Reshaping a minibinder against a flavodoxin domain

The surface covered by this 92-residue minibinder lay across helices, loops and strands of a flavodoxin domain-containing protein from Methanocella, and it mixed hydrophobic side chains with polar and charged ones. All structures and binding outcomes described here came from computation, not from measurement.

Target sequence: MKTIIVCVSESHGNTMKVAKAMAEVLDAPVVSPEEFDAGKAGEYDLIGLGSGIYKGKHHKSILELAEKLPEPDEEQDKSVFIFSTAGKGDINQHRHLNLIISKKGYRNAGEFICKGWDTAGLFKYIGGINKGLPNRAMIEQARDFAKTLRA

Starting binder sequence: QSPEDMDAFELGELLPDSVSVRYNPDSGSYVVRVARSDSLYPISRIIARDMVREEYDVEAYEDGDYIIIDVFEENTADELMLVLVKLKQMQQ

Folding the sequences together gives this model.
Amino acid sequence: MKTIIVCVSESHGNTMKVAKAMAEVLDAPVVSPEEFDAGKAGEYDLIGLGSGIYKGKHHKSILELAEKLPEPDEEQDKSVFIFSTAGKGDINQHRHLNLIISKKGYRNAGEFICKGWDTAGLFKYIGGINKGLPNRAMIEQARDFAKTLRA
Amino acid sequence: QSPEDMDAFELGELLPDSVSVRYNPDSGSYVVRVARSDSLYPISRIIARDMVREEYDVEAYEDGDYIIIDVFEENTADELMLVLVKLKQMQQ
Repeated sequence: MKTIIVCVSESHGNTMKVAKAMAEVLDAPVVSPEEFDAGKAGEYDLIGLGSGIYKGKHHKSILELAEKLPEPDEEQDKSVFIFSTAGKGDINQHRHLNLIISKKGYRNAGEFICKGWDTAGLFKYIGGINKGLPNRAMIEQARDFAKTLRA
Repeated sequence: QSPEDMDAFELGELLPDSVSVRYNPDSGSYVVRVARSDSLYPISRIIARDMVREEYDVEAYEDGDYIIIDVFEENTADELMLVLVKLKQMQQ
């Protein structure tokens, strides 16, 4: 199973920490949307898409990359997994990205969400939330999630 | 249950009646109100102005007695109410 993880991580590197932990389990490279050639998506059986959450959605560049993904052939079983870090962390924050990948014809292989140190958006007014997160236990949860993705 | 894990309505129960949230099914919005009498009123005006400027899916206005923020995205309503609860706690 050939896997690649596409990740946008700003501010405190929360999402990159999660992505790297999963990449170790999946033996996958981690790249930015700018580094990923959507035209070569067919080379991978599993594509990870992840970012922080901005105004209730994944980062714009992740959403735009998802829109550029080619539709897999009906005979191909191509999968996407979705992950995020957020101040509050709510699975509903994945709904927009989920809709895009479903319309493209990718199977949802799973979703992972965790809290992270967030000093942006609305949390800037309180000096941030979740300092110190993701912690070691949460990173192990990311590894455990990635293990479920290995066929 | 910690506030970080609560939805907007659970968070609203932690605030005095001068700060409230309700769902308006006619508009599909979470209506957040902060009374002029509440100590959160000044910062809430700043937050409302900034949310509009930063293109959150909101509409904000004042009626002289309240600042009202109509929030059209559930996650945003949850986050705003959490921020208001935390700001209230920081004032005490």

The binder's second and third helices faced the target's Leu122, Phe123, Tyr125 and Ile126, while its loops reached the target's Lys55, Lys88, Arg95 and Lys115. Each variant carried several substitutions in the binder and was compared with the template, meaning the best design up to that point.

1. Following L80K/M90S, the target was predicted to be bound far more weakly than by the template, which was kept. In the binder's third helix, Leu80 had grazed the target's Leu122 and Met90 had rested against its Ile126. Neither replacement held a steady contact, and the binder adopted a different pose. A charge and a small hydroxyl group probably made poor partners for these hydrophobic residues.

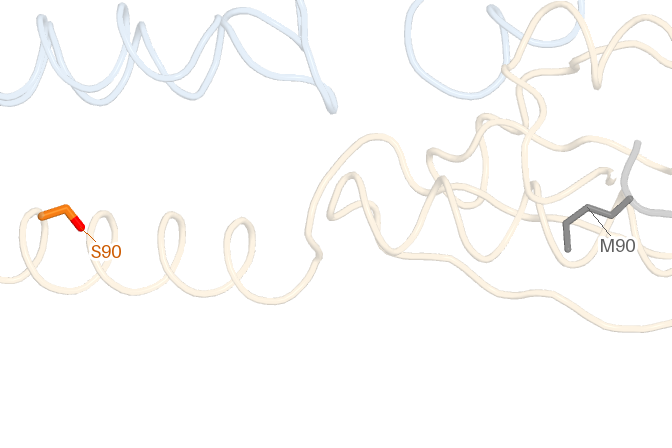
M90S, with the old binder laid onto the new pose and no target residue close enough to draw; close-ups show old side chains in gray, new ones in orange and target residues in blue. Each close-up shows one of several predicted models, with close polar atoms joined by dashes; the text counts only contacts that most of the models share.

2. The D50Q/E55N/L87F variant was predicted to destabilize binding and was set aside. Asp50, in the binder's second helix, had lain against the target's Tyr125 and hydrogen-bonded to it, whereas Gln50 only brushed Tyr125 and neighboring Lys124. Binder Asn55 stayed as marginal as the glutamate it replaced, and Phe87 met the target's Ile126 as leucine had. The lost hydrogen bond was the most visible explanation.

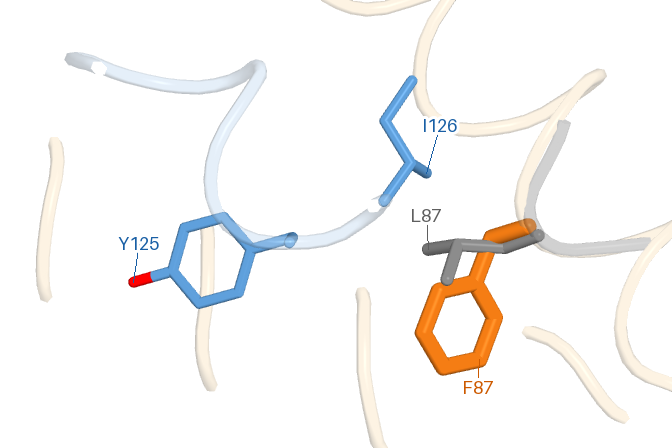
L87F beside the target's Tyr125 and Ile126.

3. Next came E73Q/L82M, for which predicted binding worsened sharply, so the template stayed. The binder's loop residue Glu73 had formed a salt bridge with the target's Arg95, and its Leu82 had sat against the target's Lys88 and Phe123. The variant could not be placed reliably, so its contacts were unknown. Losing the charge pair or the branched shape of leucine could have been responsible.

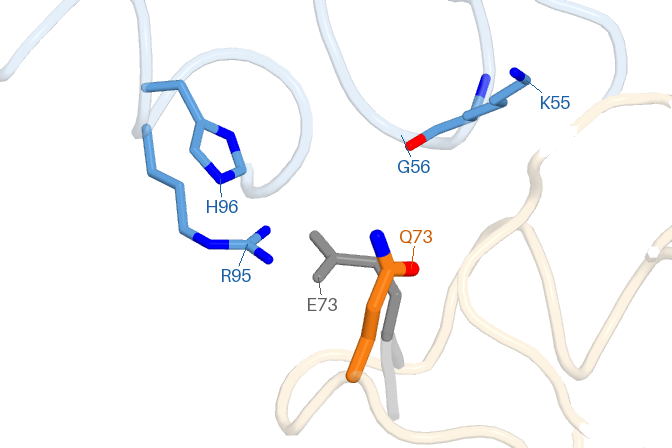
E73Q, laid onto the earlier design's pose, with the target's Lys55, Gly56, Arg95 and His96.

4. The model indicated that P3I/M51F strengthened the interface, and this variant became the template. Near the binder's N-terminus, Ile3 gave up proline's faint contact with the target's Lys88. In the second helix, Phe51 took over methionine's place against the target's Leu122, where a broad, rigid ring plausibly fitted better. Binder Leu80 now also engaged Leu122 while Tyr56 let go of it, and binder Asn75 reached the target's Gly56. Neither substitution was tested alone.

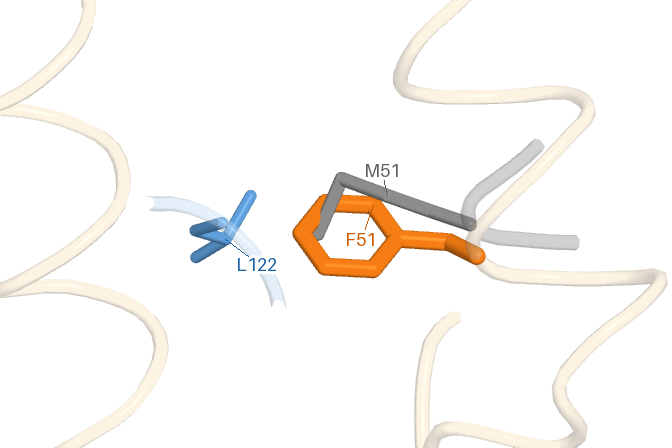
M51F beside the target's Leu122.

5. What Y56W/E74Q/D78S did to predicted binding was improve it, and all three substitutions were carried forward. The larger ring of the binder's loop residue Trp56 kept the contact with the target's Lys55 and extended to its Gly121. In the third helix, Glu74 and Asp78 had both lain near the target's Asp90, so neutral replacements probably relieved repulsion. Gln74 still hydrogen-bonded to the target's Asn92 and now nestled against it, while Ser78 stayed on its Lys88. Binder Asn75 also gained contact with Asp90 and a hydrogen bond to the target's Gly56 backbone.

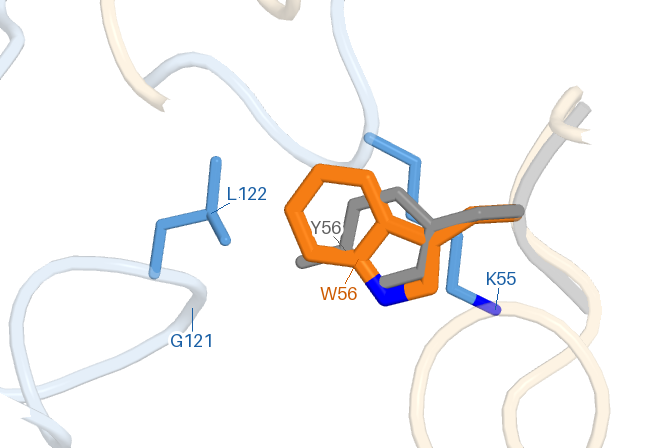
Y56W with the target's Lys55, Gly121 and Leu122.

6. With I46L/I47K/S78W, modelled binding fell far below that of the template, which was retained. Binder Ile47 had leaned on the target's Tyr125, but Lys47 found no steady partner, and position 46 remained peripheral. Trp78 still touched the target's Lys88, yet the pose shifted. Binder Arg53 gained a salt bridge to the target's Asp118, while binder residues 4 to 6 lost their hold on its Lys88 and Lys115. Added bulk at 78 or a charge at 47 may have displaced the binder.

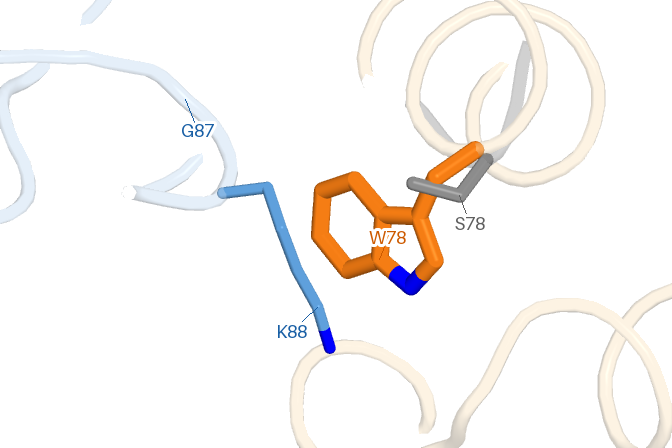
S78W near the target's Gly87 and Lys88, with the old binder laid onto the new pose.

7. N75S/S78N was predicted to be roughly neutral for binding and was not adopted. Of asparagine's partners on the target, Gly56, Asp90 and Gln93, the shorter Ser75 kept only Gln93. Binder Asn78 stayed against the target's Lys88 and added a hydrogen bond to Asp90, while binder Leu82 slipped off the target's Phe123. The new bond may have offset the losses.

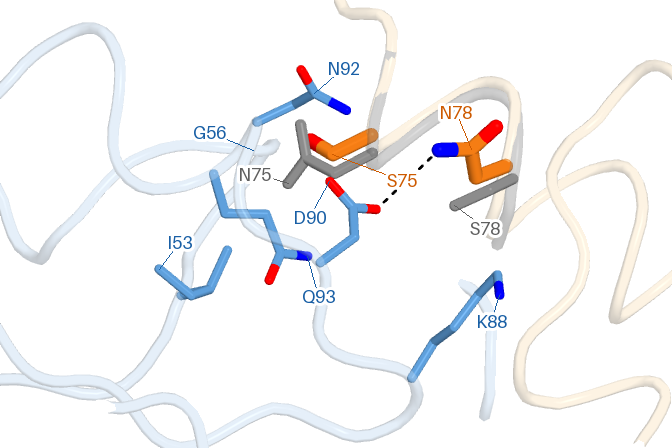
N75S/S78N among the target's Ile53, Gly56, Lys88, Asp90, Asn92 and Gln93.

8. For E4D/Q74L/E79Q, the computed consequence was a steep loss of binding, leaving the template unchanged. Binder Asp4 preserved the backbone hydrogen bond to the target's Lys88, and Gln79 still lay against its Lys88 and Phe123. Leu74, however, could not hydrogen-bond through its side chain and lost the target's Asn92. Binder Leu82 left both of its partners, although Val83 gained the target's Ile126. Removing a negative charge beside Lys88 may have added to the cost.

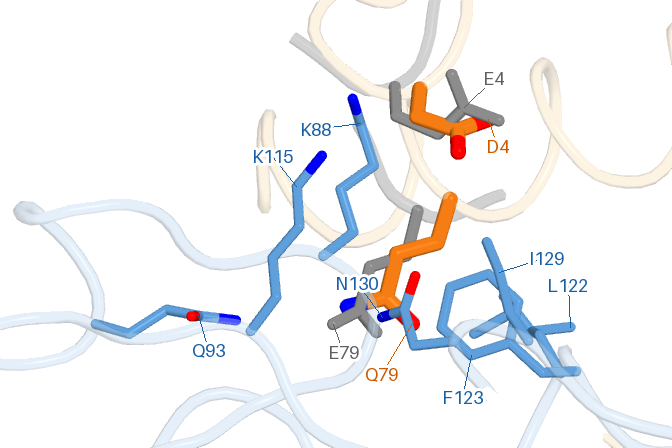
E79Q and E4D, with target residues including Lys88, Lys115 and Phe123.

9. According to the model, I46Y/E73Y/S78T greatly weakened the interface, and it was discarded. No dependable pose emerged. In the template, binder Glu73 had both paired with the target's Arg95 and hydrogen-bonded to its His96, and tyrosine could not supply that charge. This echoed the earlier loss of Glu73, though a ring at peripheral position 46 or a branched residue at 78 could also have interfered.

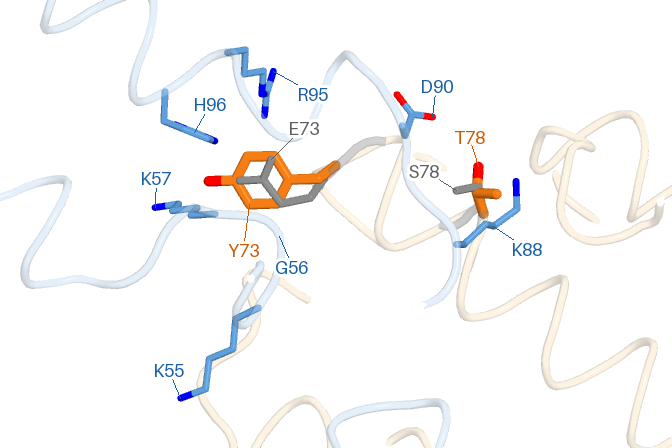
E73Y/S78T, laid onto the earlier design's pose, with target residues including Lys88, Asp90, Arg95 and His96.

10. I46M/F72T/M90Q did essentially nothing to predicted binding, and the template remained. Binder Met46 skimmed the target's Tyr125 as isoleucine had, Thr72 dropped a faint contact with its Arg95, and Gln90 only brushed its Ile126. These positions seemed to lie at the rim of the interface. The tolerance for loosening position 90 also suggested that L80K had mattered in the first variant, although serine is shorter than glutamine.

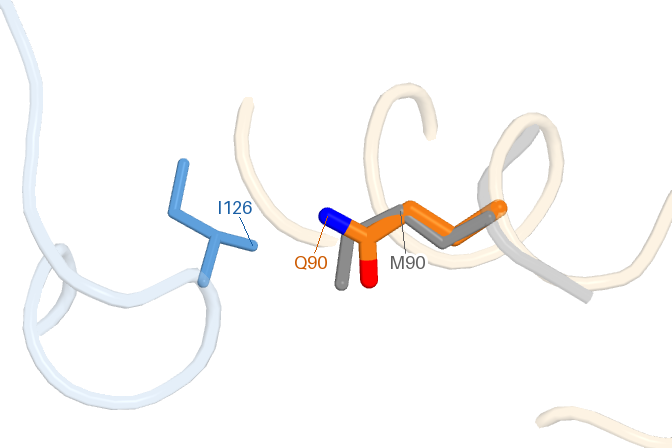
M90Q beside the target's Ile126.

11. After W56Y/F72E, the target was expected to be held much less well, and the variant was dropped. Binder Tyr56 kept neither of tryptophan's contacts with the target's Lys55 and Gly121, and Glu72 found no steady partner despite the nearby target Arg95. New contacts, from binder Asp57 to target Lys57 and binder Val83 to target Ile126, did not compensate. Since tyrosine had reached Lys55 in earlier designs, the added charge at 72 may have contributed.

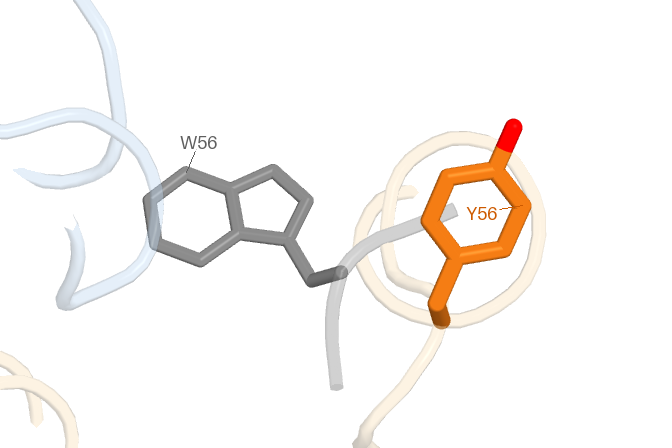
W56Y, with the old binder laid onto the new pose and no target residue near enough to draw.

12. The verdict on E54V/L82I was that it strongly destabilized modelled binding, so neither substitution was kept. The pose was too uncertain to read. Binder Glu54 had made a salt bridge with the target's Lys124 and a backbone hydrogen bond with its Lys55. Valine could not form the salt bridge, and both new residues branch close to the backbone, which tends to suit helices less well.

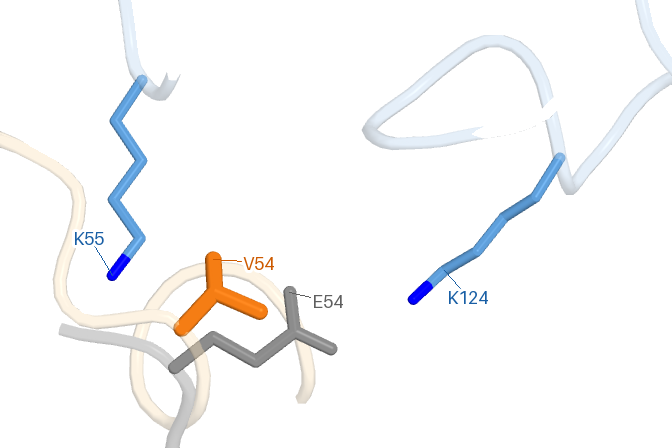
E54V, laid onto the earlier design's pose, with the target's Lys55 and Lys124.

13. In the case of W56Y/Q74E/L87I, predicted binding worsened and the template stood. Binder Tyr56 touched the target's Lys55 but not its Gly121. Glu74 kept the hydrogen bond to the target's Asn92 but again brought a negative charge near its Asp90. Binder Ile87 maintained contact with the target's Ile126, joined by Val83. The two reversions supported the value of Trp56 and Gln74 without separating them.

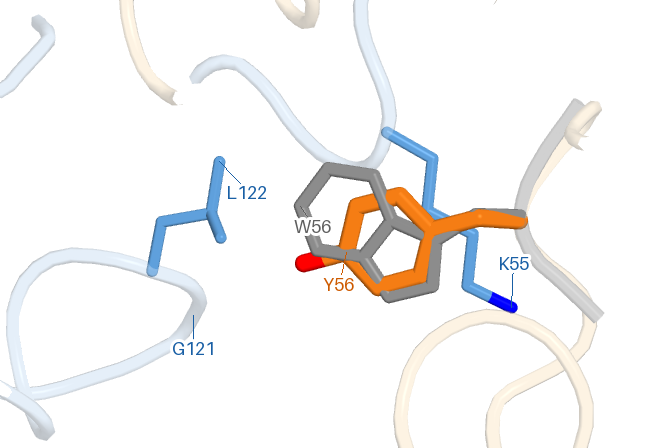
W56Y with the target's Lys55, Gly121 and Leu122.

14. The model had W56Y/E79S/K86A weakening the interface severely, and it was not pursued. All three binder side chains became smaller, and no trustworthy pose resulted. Glu79 had lain across the target's Lys88 and Phe123, and Lys86 against its Ile126. Serine and alanine probably lacked the carbon chains needed to cover those surfaces.

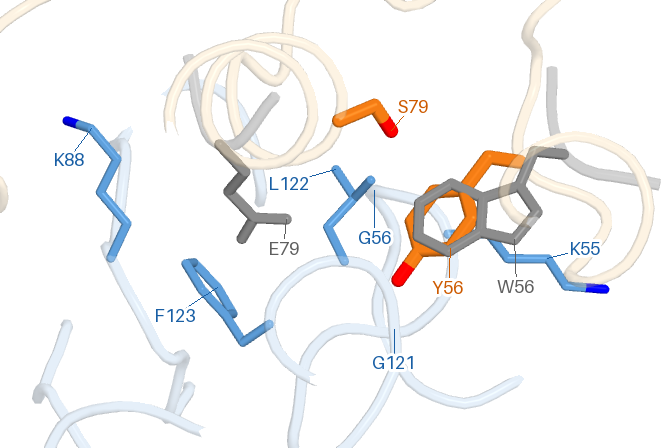
W56Y/E79S, laid onto the earlier design's pose, with target residues including Lys55, Lys88, Gly121 and Phe123.

15. The effect of E4W/D50F/V83Y on predicted binding was a large reduction, and the template was again retained. The binder had no well-defined placement. Phe50 could not reproduce aspartate's hydrogen bond to the target's Tyr125, and tyrosine may have been too large for the space Val83 had filled against its Leu122 and Phe123. Binder position 4 had bonded through its backbone, so tryptophan's part was unclear.

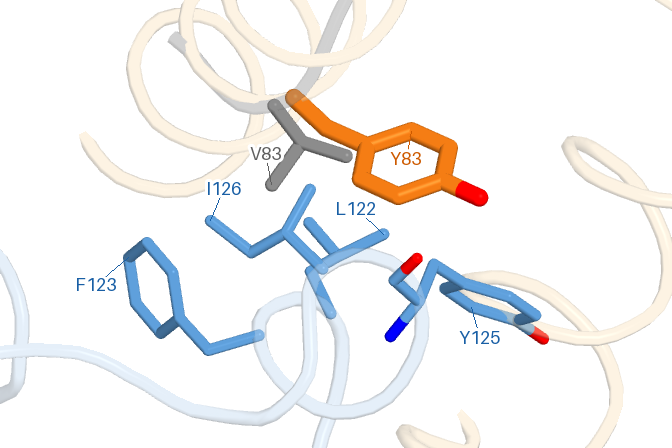
V83Y, laid onto the earlier design's pose, with the target's Leu122, Phe123, Tyr125 and Ile126.

16. Following E55Q/N75D, binding was predicted to be far poorer, and the variant was rejected. Binder Gln55 grazed the target's Lys55 just as glutamate had, though without the opposite charge. Asp75 kept asparagine's neighbors but lost the hydrogen bond to the target's Gly56 backbone and set a negative charge beside its Asp90. Binder Leu82 also lost the target's Phe123. Because the serine variant had lost the same bond with little net effect, repulsion was the likelier cause.

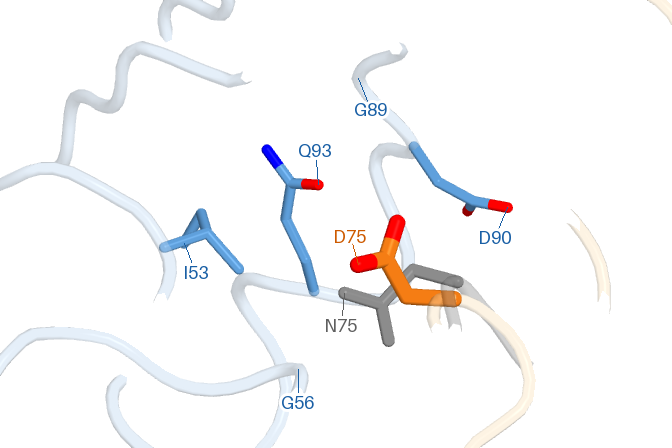
N75D among the target's Ile53, Gly56, Gly89, Asp90 and Gln93.

The best design overall was variant 5, which carried P3I/M51F/Y56W/E74Q/D78S. It had a confidently modelled interface and was predicted to bind far better than the starting design.

Final binder sequence: QSIEDMDAFELGELLPDSVSVRYNPDSGSYVVRVARSDSLYPISRIIARDFVREEWDVEAYEDGDYIIIDVFEQNTASELMLVLVKLKQMQQ

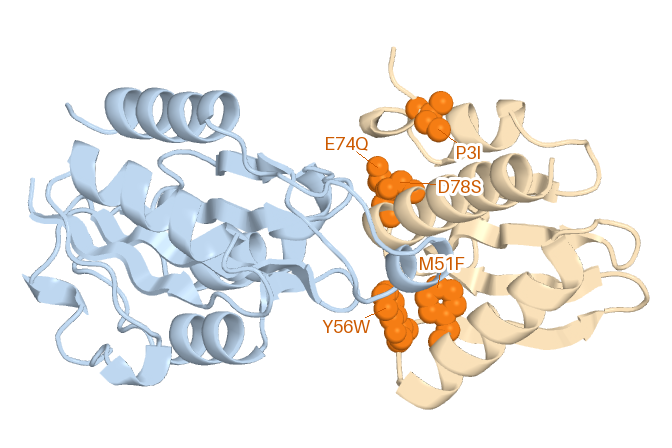
The final complex, with the target in pale blue, the binder in pale orange and side chains that differ from the start as orange spheres.

For this target, the predictions favored hydrophobic coverage of its Leu122, Phe123, Tyr125 and Ile126 by binder Ile47, Phe51, Leu80, Leu82, Val83 and Leu87, helped by the long side chains of Glu79 and Lys86. They favored a broad ring at binder position 56, spanning the target's Lys55 and Gly121. Binder acids at 5, 54 and 73 paired with the target's Lys115, Lys124 and Arg95, respectively, and Asp50 hydrogen-bonded to its Tyr125. Near the target's Asp90, the preference was for neutral polar residues at binder positions 74, 75 and 78, with serine or asparagine at 78.

The predictions argued against acids near the target's Asp90, lysine at binder position 47 or 80, bulky rings at 78 or 83, and replacing Glu54, Glu73 or Leu82. Binder positions 46, 72 and 90 accepted some neutral replacements. Since substitutions were always tested together, each of these preferences remained an inference.